The target is a kinesin light chain from Rotaria, possibly just one domain of the protein. Its sequence is: MGEYSKALSSYERSLEIKKIALPPNHPDLASSYVNIGTVYAKKGEYSKALSSYERSFEIRKIALPPNHPDFAQSYNNIAVVYDNMGEYSKALTYYEKAQEIWKKSLPPTHPHIAMVKTNIEDVKKKM

The site is a mostly helical surface near the target's N-terminus, mixing nonpolar, aromatic and charged side chains. The binder is a 65-residue minibinder that starts as: SEENYYFIEKLVKIMDKFIDMAMEEFFEEEEKNGNDDEFTDDTFDERIDEFFEIALDILKILRKQ

Structure prediction before any mutation:
Amino acid sequence: MGEYSKALSSYERSLEIKKIALPPNHPDLASSYVNIGTVYAKKGEYSKALSSYERSFEIRKIALPPNHPDFAQSYNNIAVVYDNMGEYSKALTYYEKAQEIWKKSLPPTHPHIAMVKTNIEDVKKKM
Amino acid sequence: SEENYYFIEKLVKIMDKFIDMAMEEFFEEEEKNGNDDEFTDDTFDERIDEFFEIALDILKILRKQ
Repeated sequence: MGEYSKALSSYERSLEIKKIALPPNHPDLASSYVNIGTVYAKKGEYSKALSSYERSFEIRKIALPPNHPDFAQSYNNIAVVYDNMGEYSKALTYYEKAQEIWKKSLPPTHPHIAMVKTNIEDVKKKM
Repeated sequence: SEENYYFIEKLVKIMDKFIDMAMEEFFEEEEKNGNDDEFTDDTFDERIDEFFEIALDILKILRKQ
């Protein structure tokens, strides 16, 4: 428990430095929200995890071209949270969105392709 | 300046990578030892605090340019 709080504090401190140092909507701000969201997800604070991932997603929508692989990362992160919450239909929808983008942007041997395929198979078994 | 902006971007990426590595090491120690304090929060805190102090000093220098 204290370890996750330490991680969160460190990533939030990094985020505040970035907000001072970088222009608004810089992609590295999106990375901070991913890190923060991942810590919240590991803590089981799923609502806060989703909020952080959505902040990251909004920055990426402004900063990156359509179909950038980081959009797939955003969808996959959201899917994992819904999967952990037991909201399997939502999880599947977001996993499939991530898969669609990664299939277009990554070689078929990329680890993300295998990972999202496994996640889709696993969530379907729980449905 | 454009040159300073480039270095600021590199510094913030290094900052996140350092935190990621420290967190990965910490979780590996927790997995292996459970109750072992040998690879504990004290080492993690000292490394993180030292890194942020250095990063802030560098940012102050770059922003005065």

All structures and effects described here come from computational prediction, with nothing measured. Each variant is built on the best design so far, called the parent, and compared with it. Changes always refer to the binder, whose starting sequence has no reliable pose on the target.

What happens with F44M+L56R, both in the binder's second helix?

Result: The pair is predicted to be neutral, and the parent stays. One change removes an aromatic ring and the other adds a positive charge, but neither design docks convincingly, so there are no contacts to compare.

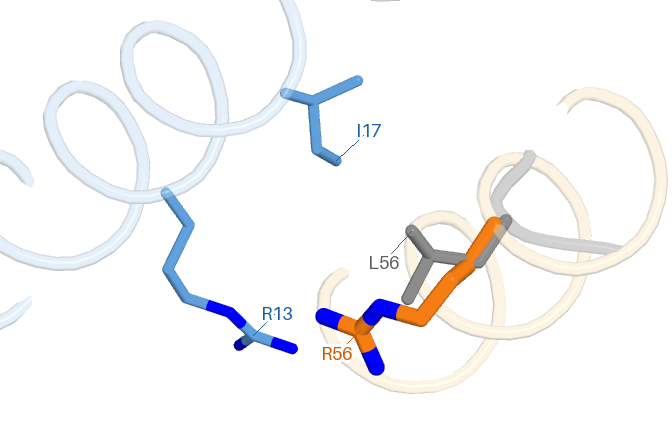
L56R is shown with target R13 and I17; in the close-ups, old side chains are gray, new ones orange and target residues blue. Throughout, dashed lines are the polar contacts of just the one model drawn; some don't hold up in repeat predictions, and the text doesn't count them.

What does M23A do in the first helix?

Result: This variant scores above the parent and replaces it. A defined pose appears, with binder A23 resting against target Y11. A likely reading is that methionine is too long for this spot, while alanine's methyl group lets the helix approach the ring.

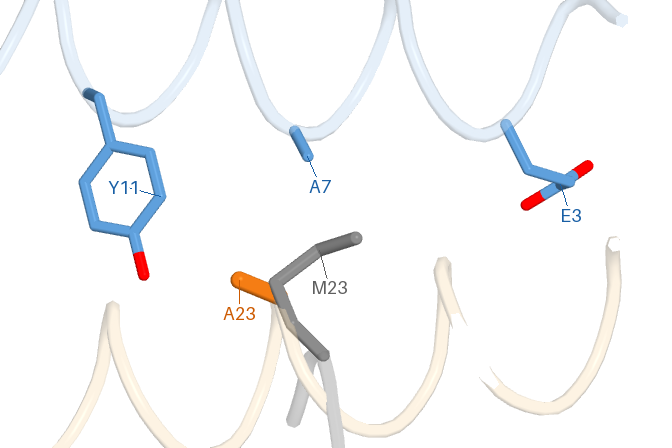
M23A is shown with target E3, A7 and Y11.

How does I19L fare, one turn back along that helix?

Result: The change is predicted to be harmful and is dropped. Binder I19 lies against target S10 and Y11, but with leucine the pose becomes uncertain. The two side chains are isomers, which suggests that the fit depends on where the chain branches.

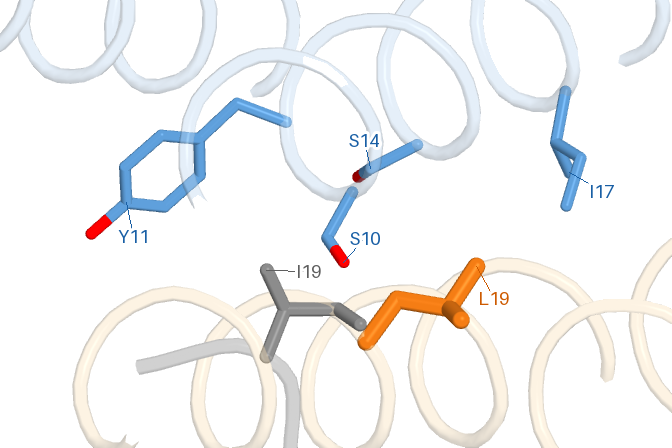
I19L is shown with target S10, Y11, S14 and I17.

What follows from F26L+F27I+R63K, two changes in the first helix and one in the second?

Result: The combination is predicted to be beneficial, and all three changes are carried forward. Binder L26 still meets target E3, K6 and A7, while I27 keeps target Y4, A7 and K42 but loses V39. Binder K63 retains the hydrogen bond to the backbone of target I20, without arginine's packing there.

Elsewhere, binder I19 reaches target S14, A23 reaches target A7, and E31 hydrogen-bonds to target Y4. Binder D20, E29 and D45 lose contacts with target Y11, E3 and K6, respectively. Smaller side chains may let the first helix settle, though no single change can be credited.

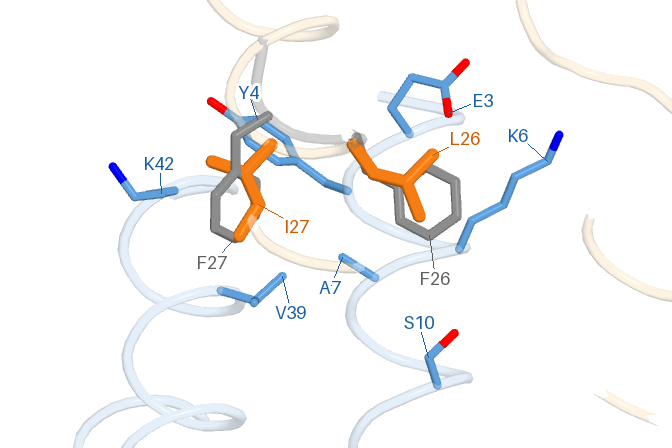
F27I and F26L are shown with target E3, Y4, K6, A7, V39 and K42.

What is the effect of V12Y, earlier in the first helix?

Result: It scores below the parent, so valine stays. Binder V12 touches target K18 and L22. Tyrosine keeps both, adds target A21 and D28, and hydrogen-bonds to the latter. Nearby, binder D16 gains packing against target K18 while M15 loses it. The ring may displace its neighbors, but the contacts do not clearly explain the decline.

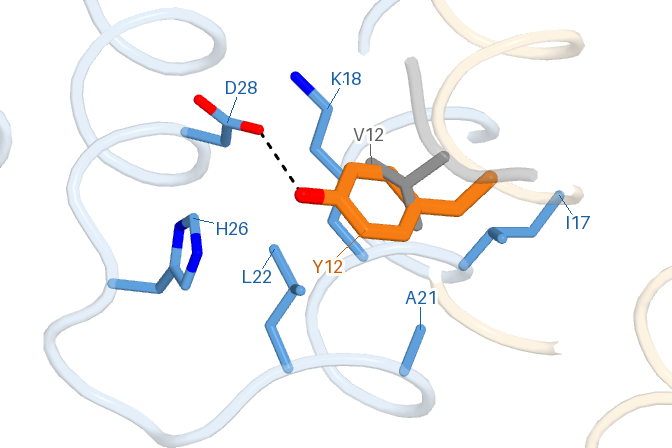
V12Y is shown with target K18, A21, L22 and D28.

How does the design respond to I27T+E30R+D45G, spread over both helices?

Result: The set is predicted to be strongly deleterious and is discarded. No dependable pose remains. In the parent, binder I27 sits against target Y4, A7 and K42, E30 hydrogen-bonds to the backbone of target M1 and E3, and D45 only grazes target K6. Lost nonpolar surface, a reversed charge or a helix-loosening glycine could each be responsible.

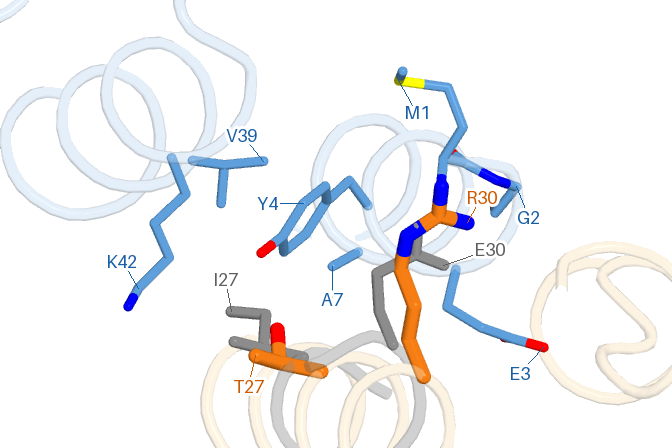
E30R and I27T are shown with target M1, E3, Y4, A7 and K42, with the variant laid onto the earlier design's pose.

What about I19N in the first helix?

Result: The variant scores far below the parent and is not kept. Binder I19 now spans target S10, Y11 and S14, whereas asparagine leaves the binder without a credible placement. Despite the two serines, this patch appears to favor isoleucine's nonpolar shape over an amide.

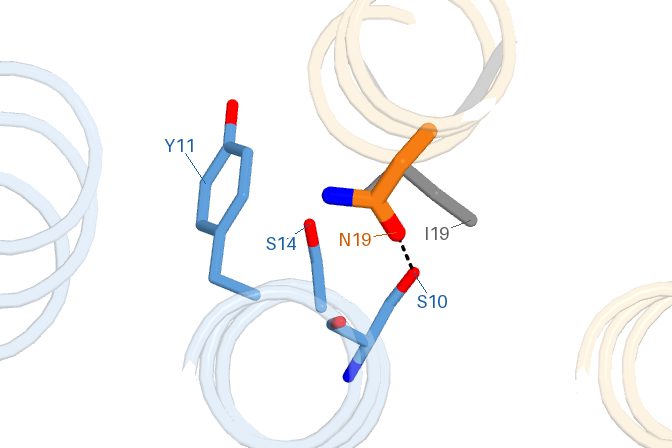
I19N is shown with target S10, Y11 and S14.

What comes of E9F+L59F, one change in each helix?

Result: Together they are predicted to be harmful, and the parent stands. Binder position 9 trades a hydrogen bond to target H26 for packing against target L22, P23 and H26. Position 59 shifts from target I20 and A21 to I17 and A21. Either the missing hydrogen bond or the added bulk might account for the decline.

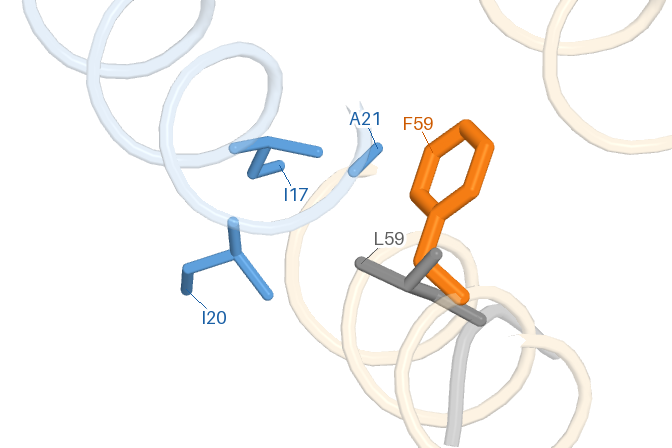
L59F is shown with target I17, I20 and A21.

Where does D20E+F52S+L56I lead, with changes in both helices?

Result: It scores far below the parent and is set aside. The model can no longer place the binder with confidence. In the parent, binder D20 hydrogen-bonds to target N35, F52 covers target R13, S14 and I17, and L56 also touches that isoleucine. Serine plausibly leaves too little nonpolar cover, but its effect cannot be separated from the others.

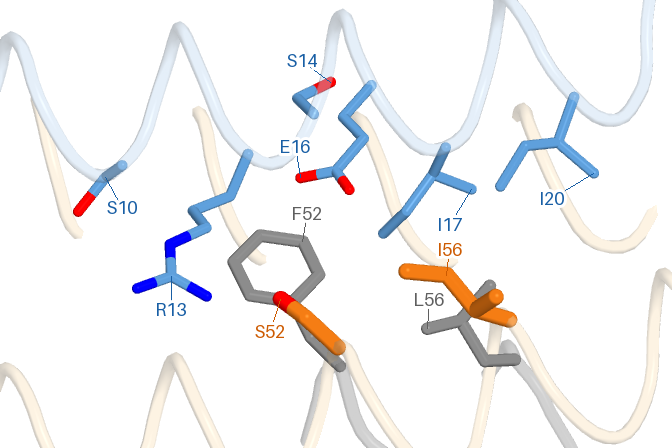
F52S and L56I are shown with target R13, S14, I17 and I20.

What happens with I27M+E30M, late in the first helix?

Result: This pair is predicted to be very harmful, so neither change stays. Binder M27 keeps target Y4 but loses A7 and K42. Binder M30 packs where glutamate does, yet its side chain cannot make the hydrogen bonds to the backbone of target M1 and E3. Binder E31 also loses target Y4 and I19 loses target S14, although F52 gains target S10. This end of the helix seems less well anchored.

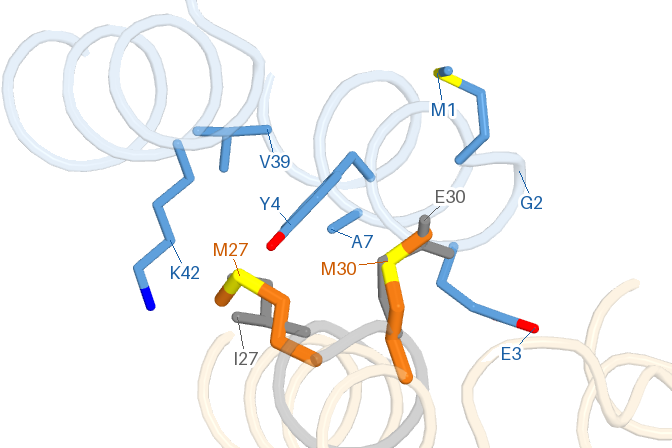
E30M and I27M are shown with target M1, E3, Y4, A7 and K42.

What does F52L do on its own in the second helix?

Result: The change is predicted to be helpful and passes into the new parent. Binder L52 keeps target R13 and I17 but leaves S14. Binder D16 gains packing on target K18 and K63 on target A21, while L59 loses target I20. Leucine may supply enough nonpolar surface while seating more easily than a rigid ring.

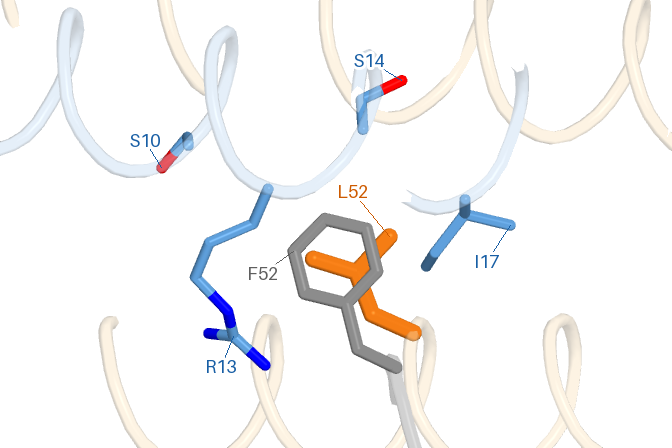
F52L is shown with target R13, S14 and I17.

How does E24N+E29I+D41S fare, removing acids from the first helix and the connecting loop?

Result: It scores about level with the parent, which is retained. Binder N24 brushes target Y11, I29 packs against target E3, and S41 hydrogen-bonds to target K6. Binder D20 switches its hydrogen bond from target N35 to Y11. The original acids have little or no contact, so these positions are probably peripheral.

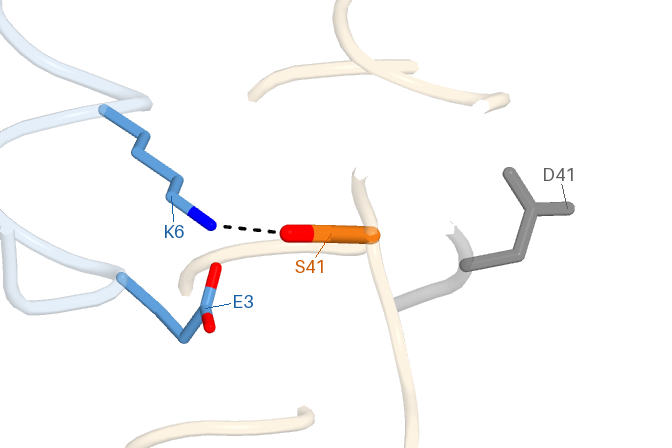
D41S is shown with target E3 and K6.

What is the effect of E30Q+E38Q+L52M, in the first helix, loop and second helix?

Result: The trio is predicted to be highly deleterious and is dropped. Binder Q30 preserves glutamate's contacts with target E3 and Y4, and M52 adds target S14 to R13 and I17. The visible loss is at binder position 38, where glutamate forms a salt bridge with target K6 despite lying near the acidic target E3. Glutamine makes no lasting contact, making it a suspect, though the changes are not isolated.

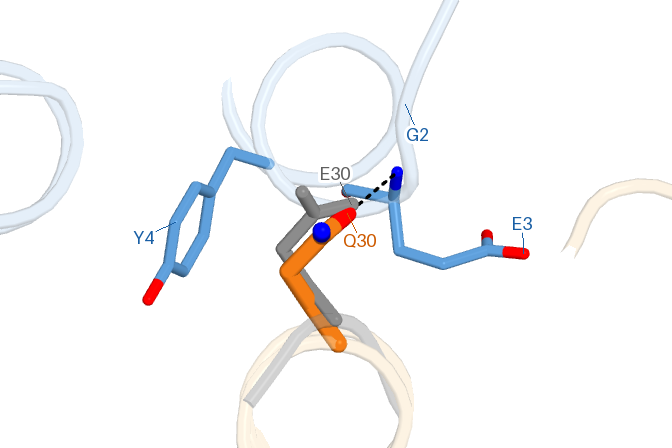
E30Q is shown with target G2, E3 and Y4.

What about E38R alone, in the loop?

Result: This variant scores far below the parent, and glutamate stays. Binder R38 makes no stable contact, so the bridge to target K6 is lost. New salt bridges from binder D42 to target K6 and from E53 to target R13 do not compensate. Together with the glutamine variant, this suggests that a negative charge is favored here.

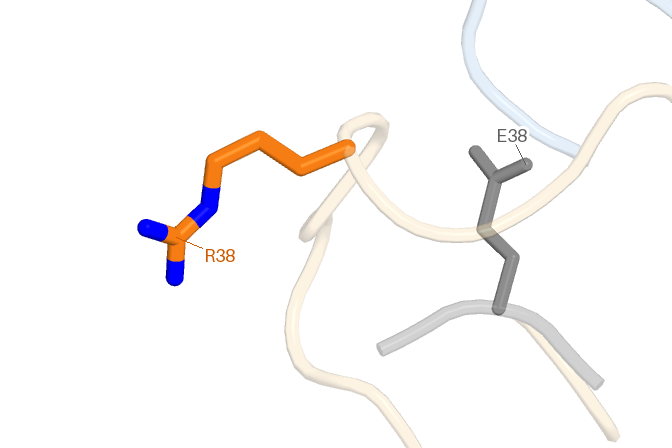
E38R is shown with the old binder laid onto the new pose and no target residue close enough to be drawn.

How does I19L behave in the current parent's first helix?

Result: It is predicted to be very harmful and is again discarded. Isoleucine's packing against target S10, Y11 and S14 gives way to an unresolved pose. Seeing this in two backgrounds strengthens the inference that shape matters here as well as hydrophobicity.

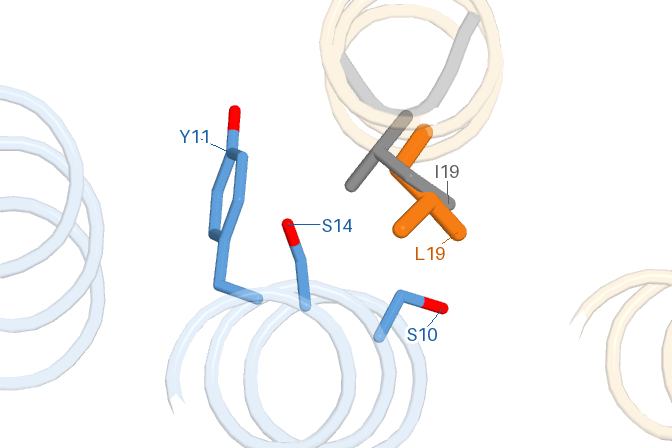
I19L is shown with target S10, Y11 and S14.

What follows from V12I, which adds one carbon in the first helix?

Result: The change is predicted to be harmless but no improvement, so the parent is unchanged. Binder I12 meets target K18 and L22 just as valine does, while binder I8 loses packing on target A21 and D16 on target K18. The position seems to accept a small increase in size more readily than a tyrosine ring.

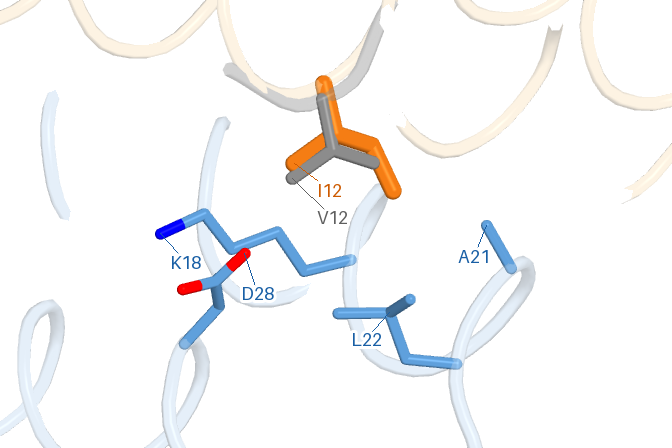
V12I is shown with target K18, A21, L22 and D28.

What comes of I8L+L59V, one change in each helix?

Result: The variant scores above the parent and takes its place. Binder L8 keeps the contact with target A21. Binder V59, though smaller than leucine, extends from target A21 alone to I17, I20 and A21. Binder L52 regains target S14, and K63 loses target A21. Valine may let the second helix lie closer, but position 8 could also contribute.

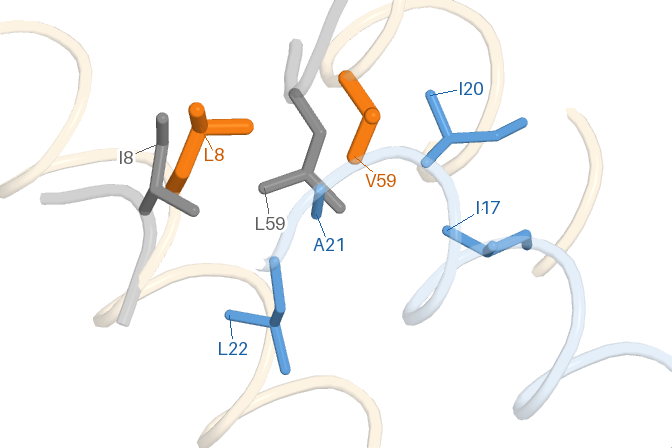
L59V and I8L are shown with target I17, I20, A21 and L22.

What happens with E29I+D41S+D42E, in and around the loop?

Result: The set is predicted to be neutral and is not carried forward. Binder I29 packs against target E3, S41 hydrogen-bonds to target E3 and K6, and E42 stays clear of the target. None of the original residues has a persistent contact, and new contacts at this edge again bring no evident benefit.

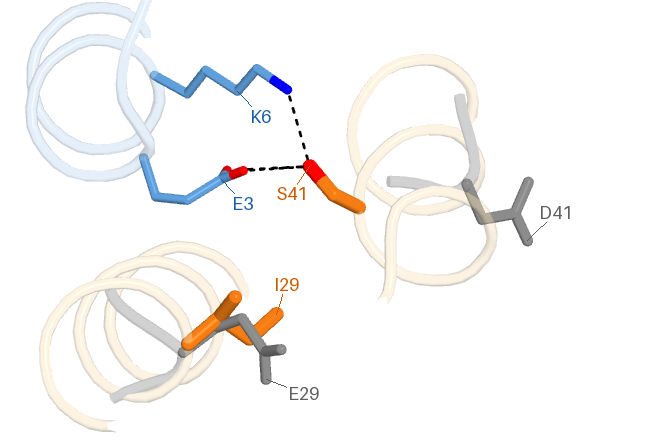
D41S and E29I are shown with target E3 and K6, with the old binder laid onto the new pose.

The best design overall carries I8L+M23A+F26L+F27I+F52L+L59V+R63K. It scores far above the start and has a confidently predicted interface. Its sequence is: SEENYYFLEKLVKIMDKFIDMAAEELIEEEEKNGNDDEFTDDTFDERIDEFLEIALDIVKILKKQ

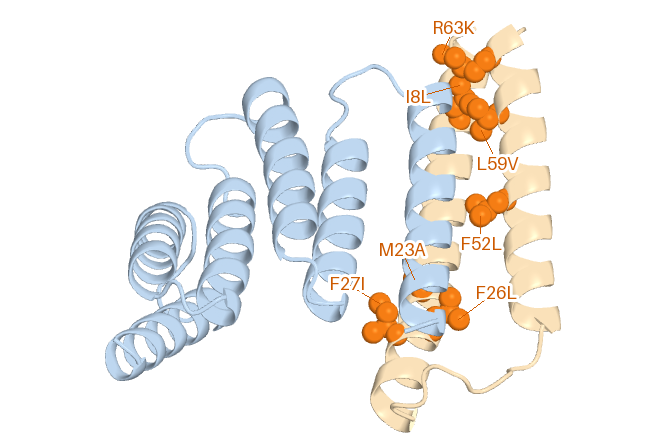
The whole final complex is shown with the target pale blue, the binder pale orange and side chains that differ from the start as orange spheres.

Against this target, the predictions favor compact nonpolar side chains along two helices. The clearest preferences in the binder's first helix are isoleucine at 19, against target S10, Y11 and S14, and alanine at 23, against target A7 and Y11. Valine or isoleucine suits binder position 12, while L26 and I27 flank target A7. In the second helix, binder L52, L56 and V59 gather around target I17.

Acidic side chains frame this core. Binder E30 hydrogen-bonds to the target's N-terminal backbone and E9 to target H26, while binder D16, E31, D45 and D49 form salt bridges with target K18, K42, K6 and R13, respectively. Most of these are not tested singly. Glutamate is also favored at binder position 38, although it has no steady contact in the final model.

The predictions argue against leucine or asparagine at binder position 19, methionine at 23, tyrosine at 12 and arginine at 38. Replacing binder I27 and E30 together also fares badly, and extra contacts from binder positions 29 and 41 bring no predicted gain.